# Side-chain swaps in a minibinder against beta-phosphoglucomutase

Target, bacterial beta-phosphoglucomutase (possibly a single domain of it): MKWTDHEAALFDLDGVLTPTADIHMAAWSAMFNDFLASRGIEEPFTDADYYACIDGRPRYEGVATFLASRGIELPEGDPSDEPGAETIAGLGNRKNDFFIKALDSEGIDAYPGAISLVEKLADLGIPMAVVSSSRNAAPVLAEAGLTDWFEMVVDGVVAERENLAGKPDPACFLYAAEVLGIDPADAVVVEDALSGVEAGAAGGFGMVVGIDRGAGADELLAAGADLVVEDCGELL

Starting minibinder, 78 residues: MEEIIRKFTIDELRLIRRYALKEYWKGIEVSDEDVRRRYEKIKDKISEEKRELAEELLKKLAESGDFKLVYEIIKELR

Modelled complex:
């Protein structure tokens, strides 16, 4: 990888910069299995369901996608719904409670390879942004000590405020490139989720790097990654 | 502005841009103290004769947001 051929780096957060993809996955699994059990449904929420329906997507869209895959209908609800509400929004908020509890109890360190890479890019003067479907990007970055490395953060809160379509739509990545003043063709997208790689490919970015944290190298390539590695340290 | 930008190397421009970007997108008015603080982090990587001009460029970029112009000039010089 020759970084001086590029003018910006756009990073997903969970599973790319921080080992928080597993925490998200566990929170989703706990929430959905509790919900399915409450409905008398014996077929559990699986890793395959996570990668197909949830991973990389905005919270409420992920809930809707999984429920549709199981033929379950719930009202959309409202972001203000209590976690106990049986609405798409209520389930999303219930998952968030599990995630926050896990984050508070475990703490978070950035991947060492991610630290090395962002330090290198900072030394090269290449602007960096975080582009995350999560509404929790700012506290995760703060907990990991990463906040000061990035020129901007486009997270789920920013996407809602700016009316940006979520991954696999390229809108959030394109927004980040626009603010940085860089043509997408000169920016690198770094993602671990199939929907995020699809977003990068659809946006016409100069390079889309897939980080294989469990989605699978062949699956990331099929989604539009130009290169697949297992850690940011391999991009040095 | 373009005339000033062209006096720097690509490496110098990338550093100046990076430190100008950090506050622009937040919409916070940039003080001279903030500019000085950020410039201090990179001044040792700027040619001594251009240091005053580099601080001036950092301020102008942080105020104006003309990052696309810097990008276009870097691209021309690559």
């Amino acid at each position: 990888m020759k970084w001086t051929d590029h003018e910006a780096a756009l990073f997903d957060l969970d599973g790319v910069l921080t080992p928080t993809a597993d925490i998200h996955m566990a929170a989703w699994s706990a929430m959905f299995n509790d919900f399915l059990a409450s409905r008398g449904i014996e077929e559990p929420f699986t890793d395959a369901d996570y990668y197909a329906c949830i991973d990389g997507r905005p919270r409420y869209e992920g809930v809707a996608t999984f429920l549709a895959s199981r033929g379950i209908e719930l009202p959309e609800g409202d972001p203000s719904d209590e976690p106990g509400a049986e609405t798409i929004a209520g389930l999303g908020n219930r998952k968030n409670d599990f995630f926050i509890k896990a984050l508070d109890s475990e703490g978070i360190d950035a991947y060492p390879g991610a630290i090395s890479l962002v330090e290198k890019l900072a030394d090269l003067g290449i602007p960096m942004a975080v582009v995350s479907s999560s509404r929790n990007a700012a506290p995760v970055l703060a907990e990991a000590g990463l906040t000061d490395w990035f020129e901007m953060v486009v997270d789920g809160v920013v996407a809602e405020r700016e009316n940006l379509a979520g991954k696999p739509d390229p809108a959030c990545f394109l927004y980040a490139a626009e603010v940085l003043g860089i043509d997408p063709a000169d920016a690198v997208v770094v993602e671990d989720a199939l929907s995020g790689v699809e977003a990068g490919a659809a946006g016409g970015f100069g390079m889309v790097v897939g980080i294989d944290r469990g989605a699978g190298a062949d699956e990331l390539l099929a989604a539009g990654a130009d290169l697949v590695v297992e850690d940011c340290g391999e991009l040095l | 502005m373009e005339e000033i930008i062209r006096k720097f190397t690509i490496d110098e421009l990338r550093l100046i841009r990076r430190y100008a970007l950090k506050e622009y997108w937040k919409g916070i008015e940039v003080s001279d103290e903030d500019v000085r603080r950020r410039y201090e982090k990179i001044k040792d990587k700027i040619s001594e004769e251009k240091r005053e001009l580099a601080e001036e460029l950092l301020k102008k970029l942080a105020e104006s947001g003309d990052f696309k112009l810097v990008y276009e000039i870097i691209k021309e010089l690559r």

The site on the target combined acidic residues, including Glu7, Asp148, Glu151, Asp183 and Asp186, with a nonpolar surface formed by Ala122, Gly125, Pro127, Met152, Leu180 and Ile182. The binder faced it mainly with its second and fifth helices. All structures and binding effects were predicted by computer, and none was measured. Each candidate was built from the best design so far, the incumbent, and compared with it.

## Arginine 17 to leucine

The first swap changed arginine 17 to leucine in the binder's second helix, where the arginine formed a salt bridge with target Glu7 and rested against Pro127. The candidate's predicted interaction lost a great deal of strength against the incumbent. No reliable bound arrangement emerged, possibly because leucine could offer nonpolar contact but no charge to pair with Glu7.

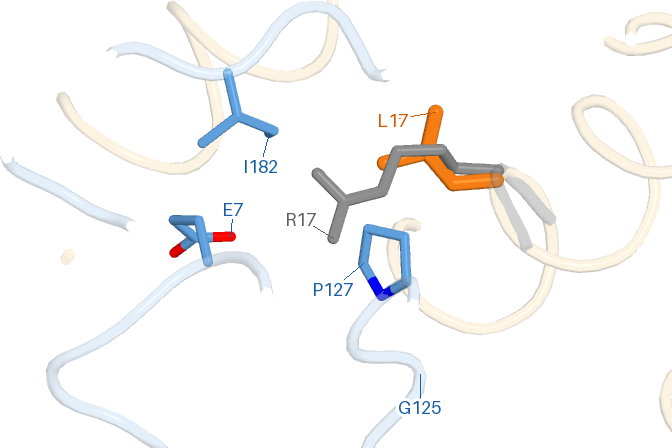
Arginine 17 (gray) to leucine (orange), overlaid on the earlier pose, with target Glu7, Gly125, Pro127 and Ile182 in blue. The close-ups each come from a single predicted structure, whose polar contacts are dashed; the text follows the consensus of the predictions, so the two can differ.

## Lysine 60 to glutamate and tyrosine 71 to phenylalanine

This candidate paired lysine 60 to glutamate with tyrosine 71 to phenylalanine. Binder Lys60, in the fourth helix, had no lasting target contact. Tyr71, in the fifth, lay against target Glu7, Ile182, Asp183 and Asp186 and hydrogen-bonded to the aspartates. With these swaps, the binder was predicted to bind far less avidly. It could not be placed with confidence. Loss of the tyrosine hydroxyl was a plausible cause, although neither swap was tested alone.

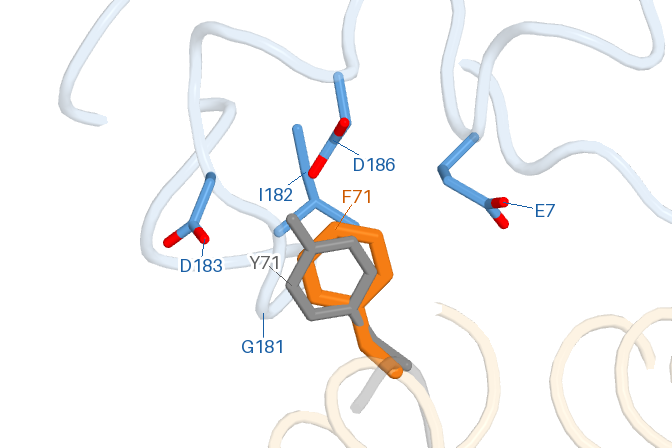
Tyrosine 71 to phenylalanine, with target Glu7, Ile182, Asp183 and Asp186.

## Valine 30 to threonine

Swapping valine 30 to threonine altered a binder loop residue with no stable target contact. The candidate was expected to bind more tightly than the incumbent, and replaced it. Thr30, similar in shape but more polar, did not engage the target either, and binder Trp25 lost its packing against target Met152. The contacts did not explain the gain.

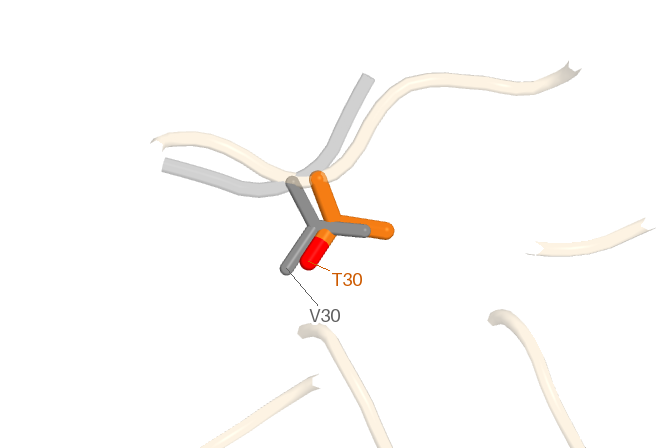
Valine 30 to threonine, with no target residue near enough to draw.

## Arginine 17 to leucine and leucine 21 to valine

Arginine 17 to leucine returned alongside leucine 21 to valine, a helical turn away. Arg17 met target Glu7 and Pro127, while Leu21 sat against target Pro127, Glu151 and Leu180. Predicted affinity after the swaps was sharply reduced. No dependable pose was found. Since the arginine swap had already done similar damage alone, the effect of the smaller valine remained unknown.

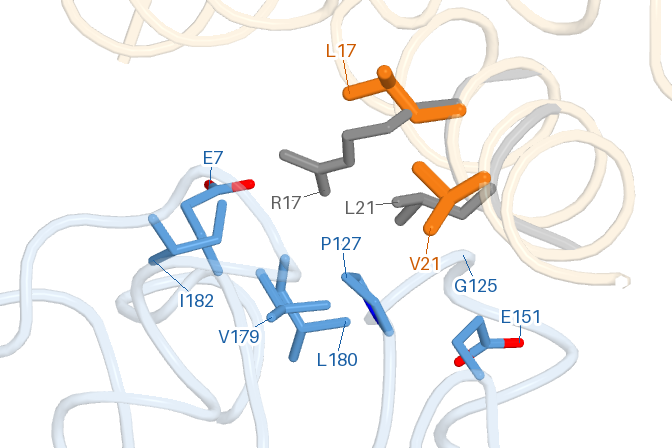
Leucine 21 to valine and arginine 17 to leucine, overlaid on the earlier pose, with target Glu7, Pro127, Glu151 and Leu180.

## Lysine 75 to glutamate

Changing lysine 75 to glutamate reversed the charge of a fifth-helix residue that formed a salt bridge with target Asp183. The prediction: a much worse binder. Its position on the target became uncertain, probably because the new carboxylate was repelled by Asp183 and nearby Asp186.

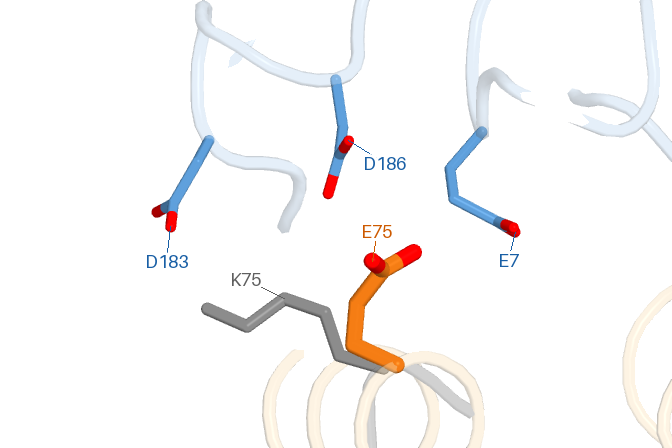
Lysine 75 to glutamate, overlaid on the earlier pose, with target Glu7, Asp183 and Asp186.

## Lysine 22 to leucine and arginine 36 to glutamate

Lysine 22 to leucine came together with arginine 36 to glutamate. In the second helix, Lys22 hydrogen-bonded to the backbone of target Asp148 and met Glu151 through packing and a salt bridge. Arg36, in the binder's third helix, had no persistent target contact. The modelled interaction gained strength over the incumbent, and both swaps were carried forward.

Leu22 kept only the packing against Glu151, and Glu36 stayed out of the interface. The lysine's polar contacts thus appeared dispensable, but the gain could not be assigned to either swap.

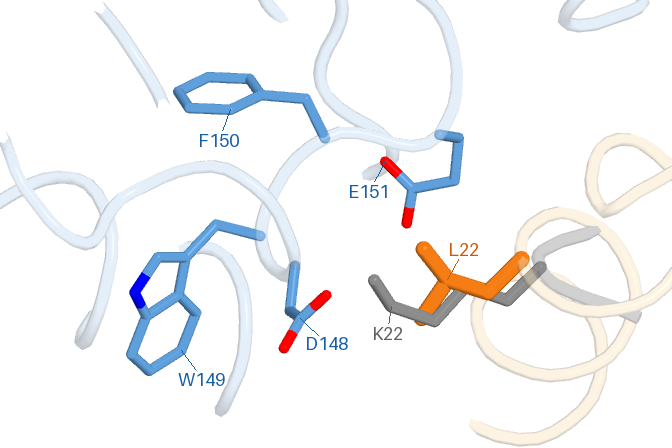
Lysine 22 to leucine, with target Asp148, Trp149, Phe150 and Glu151.

## Arginine 14 to asparagine

The next swap was arginine 14 to asparagine, in the second helix. Arg14 hydrogen-bonded to the backbone of target Thr4, formed a salt bridge with Glu7 and leaned on Gly125. With asparagine, the binder was predicted to bind less avidly.

Asn14 retained only the Gly125 contact, and the binder shifted. Its Tyr24 reached target Val179, and its Trp25 reached target Val154 and Val158. Meanwhile, binder Arg17 lost its bridge to Glu7, and binder Arg18 left Ala122 and Gly125. The long, charged Arg14 had probably helped hold the helix in register.

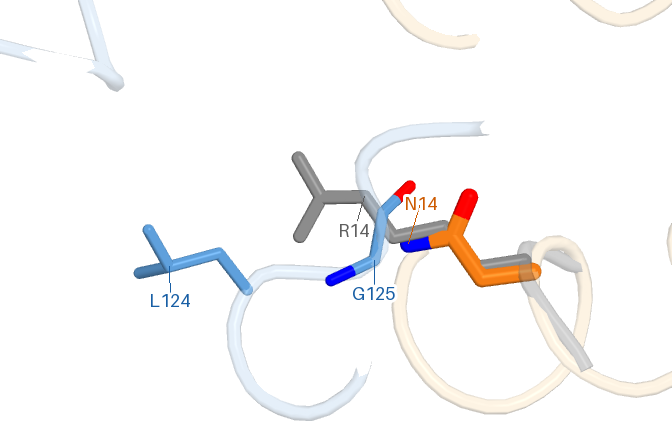
Arginine 14 to asparagine, with the old binder overlaid on the new pose beside target Leu124 and Gly125.

## Isoleucine 74 to lysine

Isoleucine 74 to lysine added a charge at a fifth-helix position that only grazed target Glu7. The candidate was expected to bind far more weakly than the incumbent.

Lys74 did form a salt bridge with Glu7, but binder Arg17 gave up Glu7 and Pro127 for hydrogen bonds to the target backbone at Leu180 and Gly181. Binder Lys68 gained contact with Gly181, and binder Arg78 lost its bridge to target Asp186. The new lysine may have displaced a better-placed partner of Glu7.

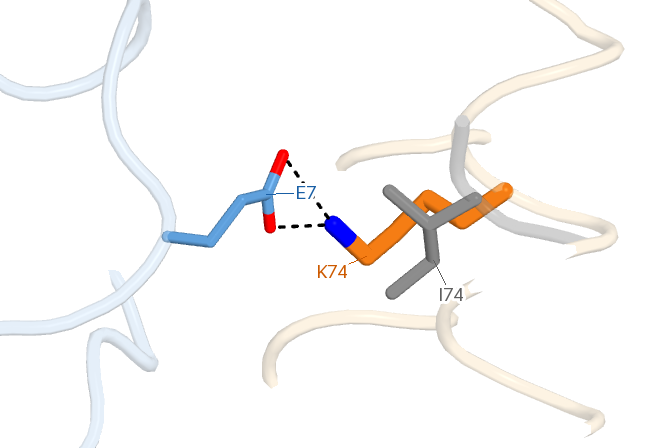
Isoleucine 74 to lysine, with target Glu7.

## Arginine 14 to threonine

Arginine 14 to threonine put a short, branched side chain where the arginine had reached target Thr4, Glu7 and Gly125. Computed affinity after the swap was greatly reduced. No convincing complex emerged. Threonine presumably lacked the reach and charge for those polar contacts, and its branching may also have suited the helix poorly.

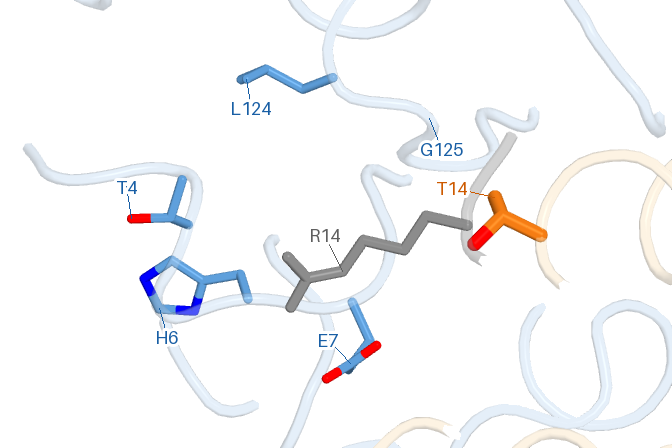
Arginine 14 to threonine, with target Thr4, Glu7 and Gly125.

## Arginine 18 to leucine and phenylalanine 67 to glutamine

This candidate combined arginine 18 to leucine with phenylalanine 67 to glutamine. Arg18, in the second helix, lay across target Ala122, Gly125 and Glu151, formed a salt bridge with Glu151 and hydrogen-bonded to the Trp149 backbone. Phe67, in the fifth helix, just brushed target Leu180 and Gly181. The computed result: a far worse binder.

Leu18 packed against Ala122, Gly125 and Pro127 without polar bonds, and Gln67 held no contact. Binder Arg17 lost Glu7 and Pro127, and binder Leu21 lost Leu180. Removing the arginine seemed the likelier cause, though the swaps were not separated.

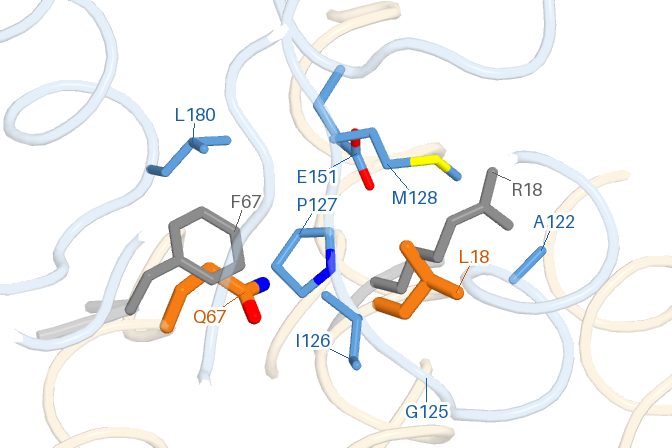
Arginine 18 to leucine and phenylalanine 67 to glutamine, with target Ala122, Gly125, Pro127, Glu151 and Leu180.

## Arginine 18 to glutamate

Arginine 18 to glutamate reversed the charge that faced target Glu151 and the Trp149 backbone. The predicted interaction lost much of the incumbent's strength. Glu18 kept only the packing on target Gly125 and brought a negative charge close to Glu151, while binder Trp25 lost a hydrogen bond to the backbone of target Val179. Repulsion probably compounded the loss of the arginine's bonds.

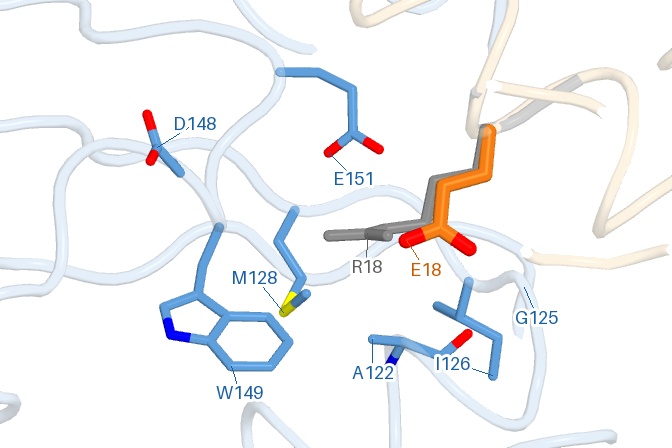
Arginine 18 to glutamate, with target Gly125, Trp149 and Glu151.

## Arginine 18 to tryptophan

Arginine 18 to tryptophan placed a large aromatic ring where the arginine had engaged target Ala122, Gly125, Trp149 and Glu151. With this swap, the binder was expected to bind much less avidly. Trp18 touched only Gly125, and binder Trp25 again lost its hydrogen bond to target Val179. Bulk apparently could not stand in for a flexible chain with a positive, hydrogen-bonding tip.

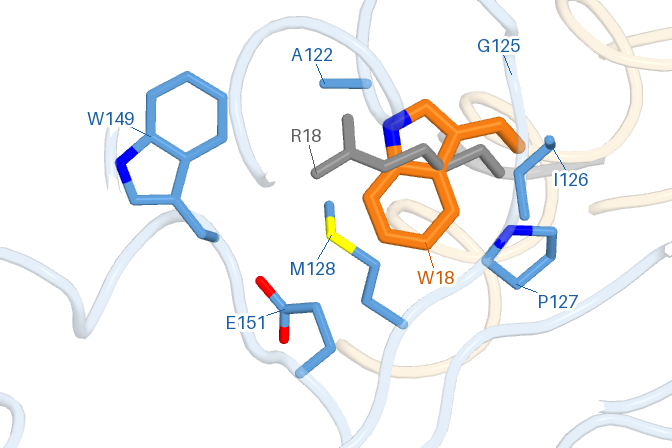
Arginine 18 to tryptophan, with target Ala122, Gly125, Trp149 and Glu151.

## Isoleucine 28 to glutamate

Isoleucine 28 to glutamate changed a binder loop residue that made no sustained contact with the target. The candidate was expected to bind more tightly than the incumbent, and took its place. Glu28 found no target partner either. A charged side chain may have suited the loop better than a hydrophobic one, but the contacts offered no explanation.

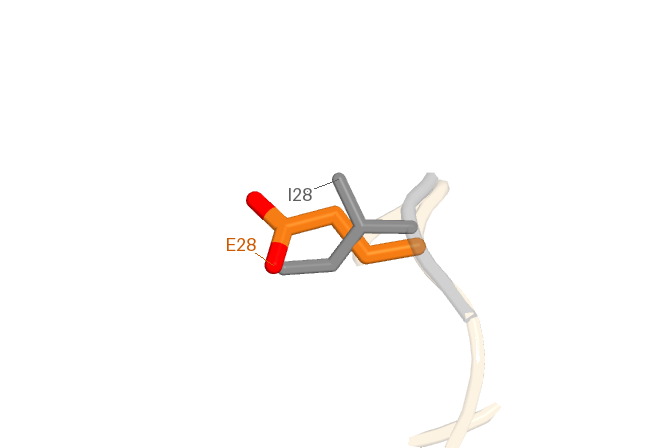
Isoleucine 28 to glutamate, with no target residue close enough to show.

## Arginine 14 to tyrosine and arginine 78 to lysine

Arginine 14 to tyrosine was paired with arginine 78 to lysine. Arg14 engaged target Thr4, Glu7 and Gly125, while Arg78, at the binder's C-terminus, formed salt bridges with target Glu7 and Asp186. Predicted affinity after these swaps fell steeply.

Tyr14 kept only Gly125, Lys78 bridged only to Glu7, and the pose moved. Binder Arg17 traded its Glu7 bridge for a hydrogen bond to the Gly125 backbone, and binder Arg18 left target Ala122 and bonded to the Asp148 backbone. Binder Leu15 lost Gly125, while binder Tyr24 gained target Val179. The shift recalled the asparagine candidate, hinting at the loss of Arg14, although the lysine may have contributed.

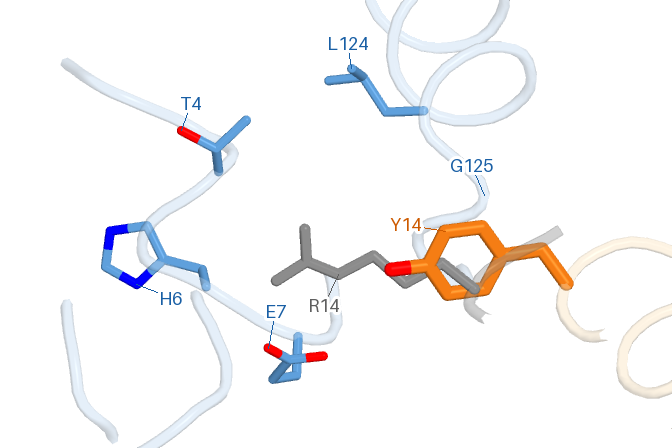
Arginine 14 to tyrosine, with target Thr4, Glu7 and Gly125.

## Leucine 22 to isoleucine

Leucine 22 to isoleucine moved the branch point of a second-helix side chain resting on target Glu151. The prediction: a worse binder. Ile22 still touched Glu151, but binder Trp25 lost the packing it had on target Met152 in the incumbent. Branching nearer the backbone may have disturbed the helix or the neighbouring tryptophan.

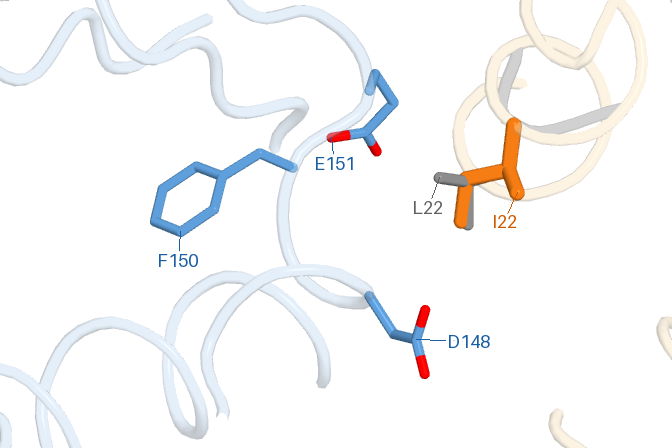
Leucine 22 to isoleucine, with target Asp148, Phe150 and Glu151.

## Lysine 75 to tyrosine

Lysine 75 to tyrosine exchanged a salt-bridge partner of target Asp183 for a neutral ring. The modelled interaction lost strength against the incumbent. Tyr75 only skimmed target Asp186, and Asp183 also lost its salt bridge with binder Lys68 and its hydrogen bond with binder Tyr71. Together with the larger loss for glutamate, this suggested a preference for positive charge here.

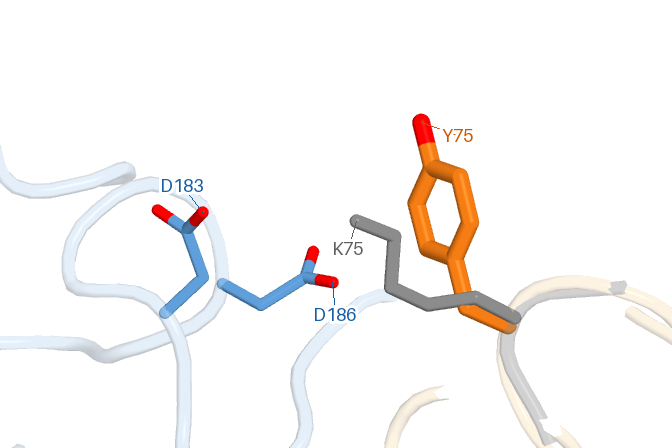
Lysine 75 to tyrosine, with target Asp183 and Asp186.

## Tyrosine 71 to valine

Tyrosine 71 to valine shortened the side chain that lay against target Glu7 and Ile182 and hydrogen-bonded to Asp183 and Asp186. With valine, the binder was predicted to bind far less avidly.

Val71 reached only Glu7. Binder Lys75 switched from Asp183 to Asp186, and binder Arg78 lost its Asp186 bridge. Elsewhere on the binder, Trp25 left target Met152 and Arg17 gained a hydrogen bond to the Glu7 backbone. Tyrosine's reach and hydroxyl had probably organized this acidic patch, a reading consistent with the phenylalanine candidate.

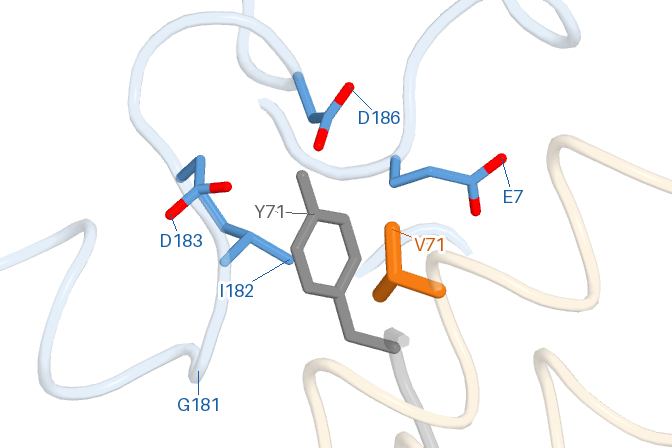
Tyrosine 71 to valine, with target Glu7, Ile182, Asp183 and Asp186.

## The final incumbent

The best design overall: MEEIIRKFTIDELRLIRRYALLEYWKGEETSDEDVERRYEKIKDKISEEKRELAEELLKKLAESGDFKLVYEIIKELR

It carried valine 30 to threonine, lysine 22 to leucine, arginine 36 to glutamate and isoleucine 28 to glutamate. It was predicted to bind far better than the starting design, with a confidently modelled interface. Among the changed residues, only Leu22 steadily touched the target.

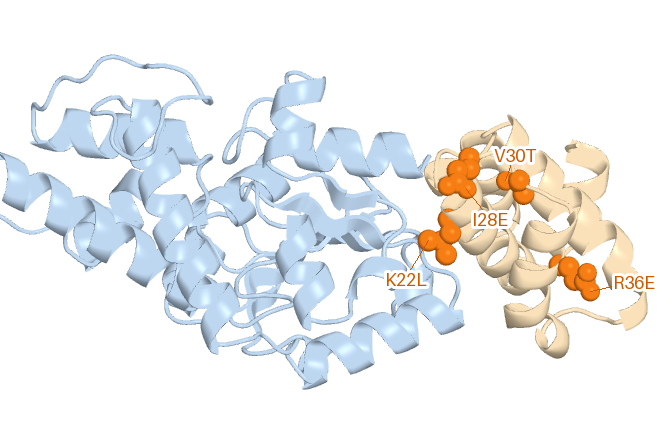
The final complex, with the target pale blue, the binder pale orange and the changed side chains as orange spheres.

## What this target wanted from a binder

The predictions favored long, positive side chains facing the target's acids: binder Arg14 and Arg17 at Glu7, Arg18 at Glu151, and Lys75 at Asp183, supported by binder Lys68 and Arg78. They also favored tyrosine at binder position 71, where it could both pack and hydrogen-bond to target Asp183 and Asp186. Binder Leu21, Leu22 and Trp25 supplied nonpolar packing, with leucine preferred to isoleucine at position 22. Polar residues were favored at loop positions 28 and 30, for reasons the contacts did not reveal.

The predictions argued against neutral or acidic replacements at binder positions 14, 17, 18 and 75, against shortening Tyr71, and against adding a lysine at position 74, beside a target glutamate that already had partners.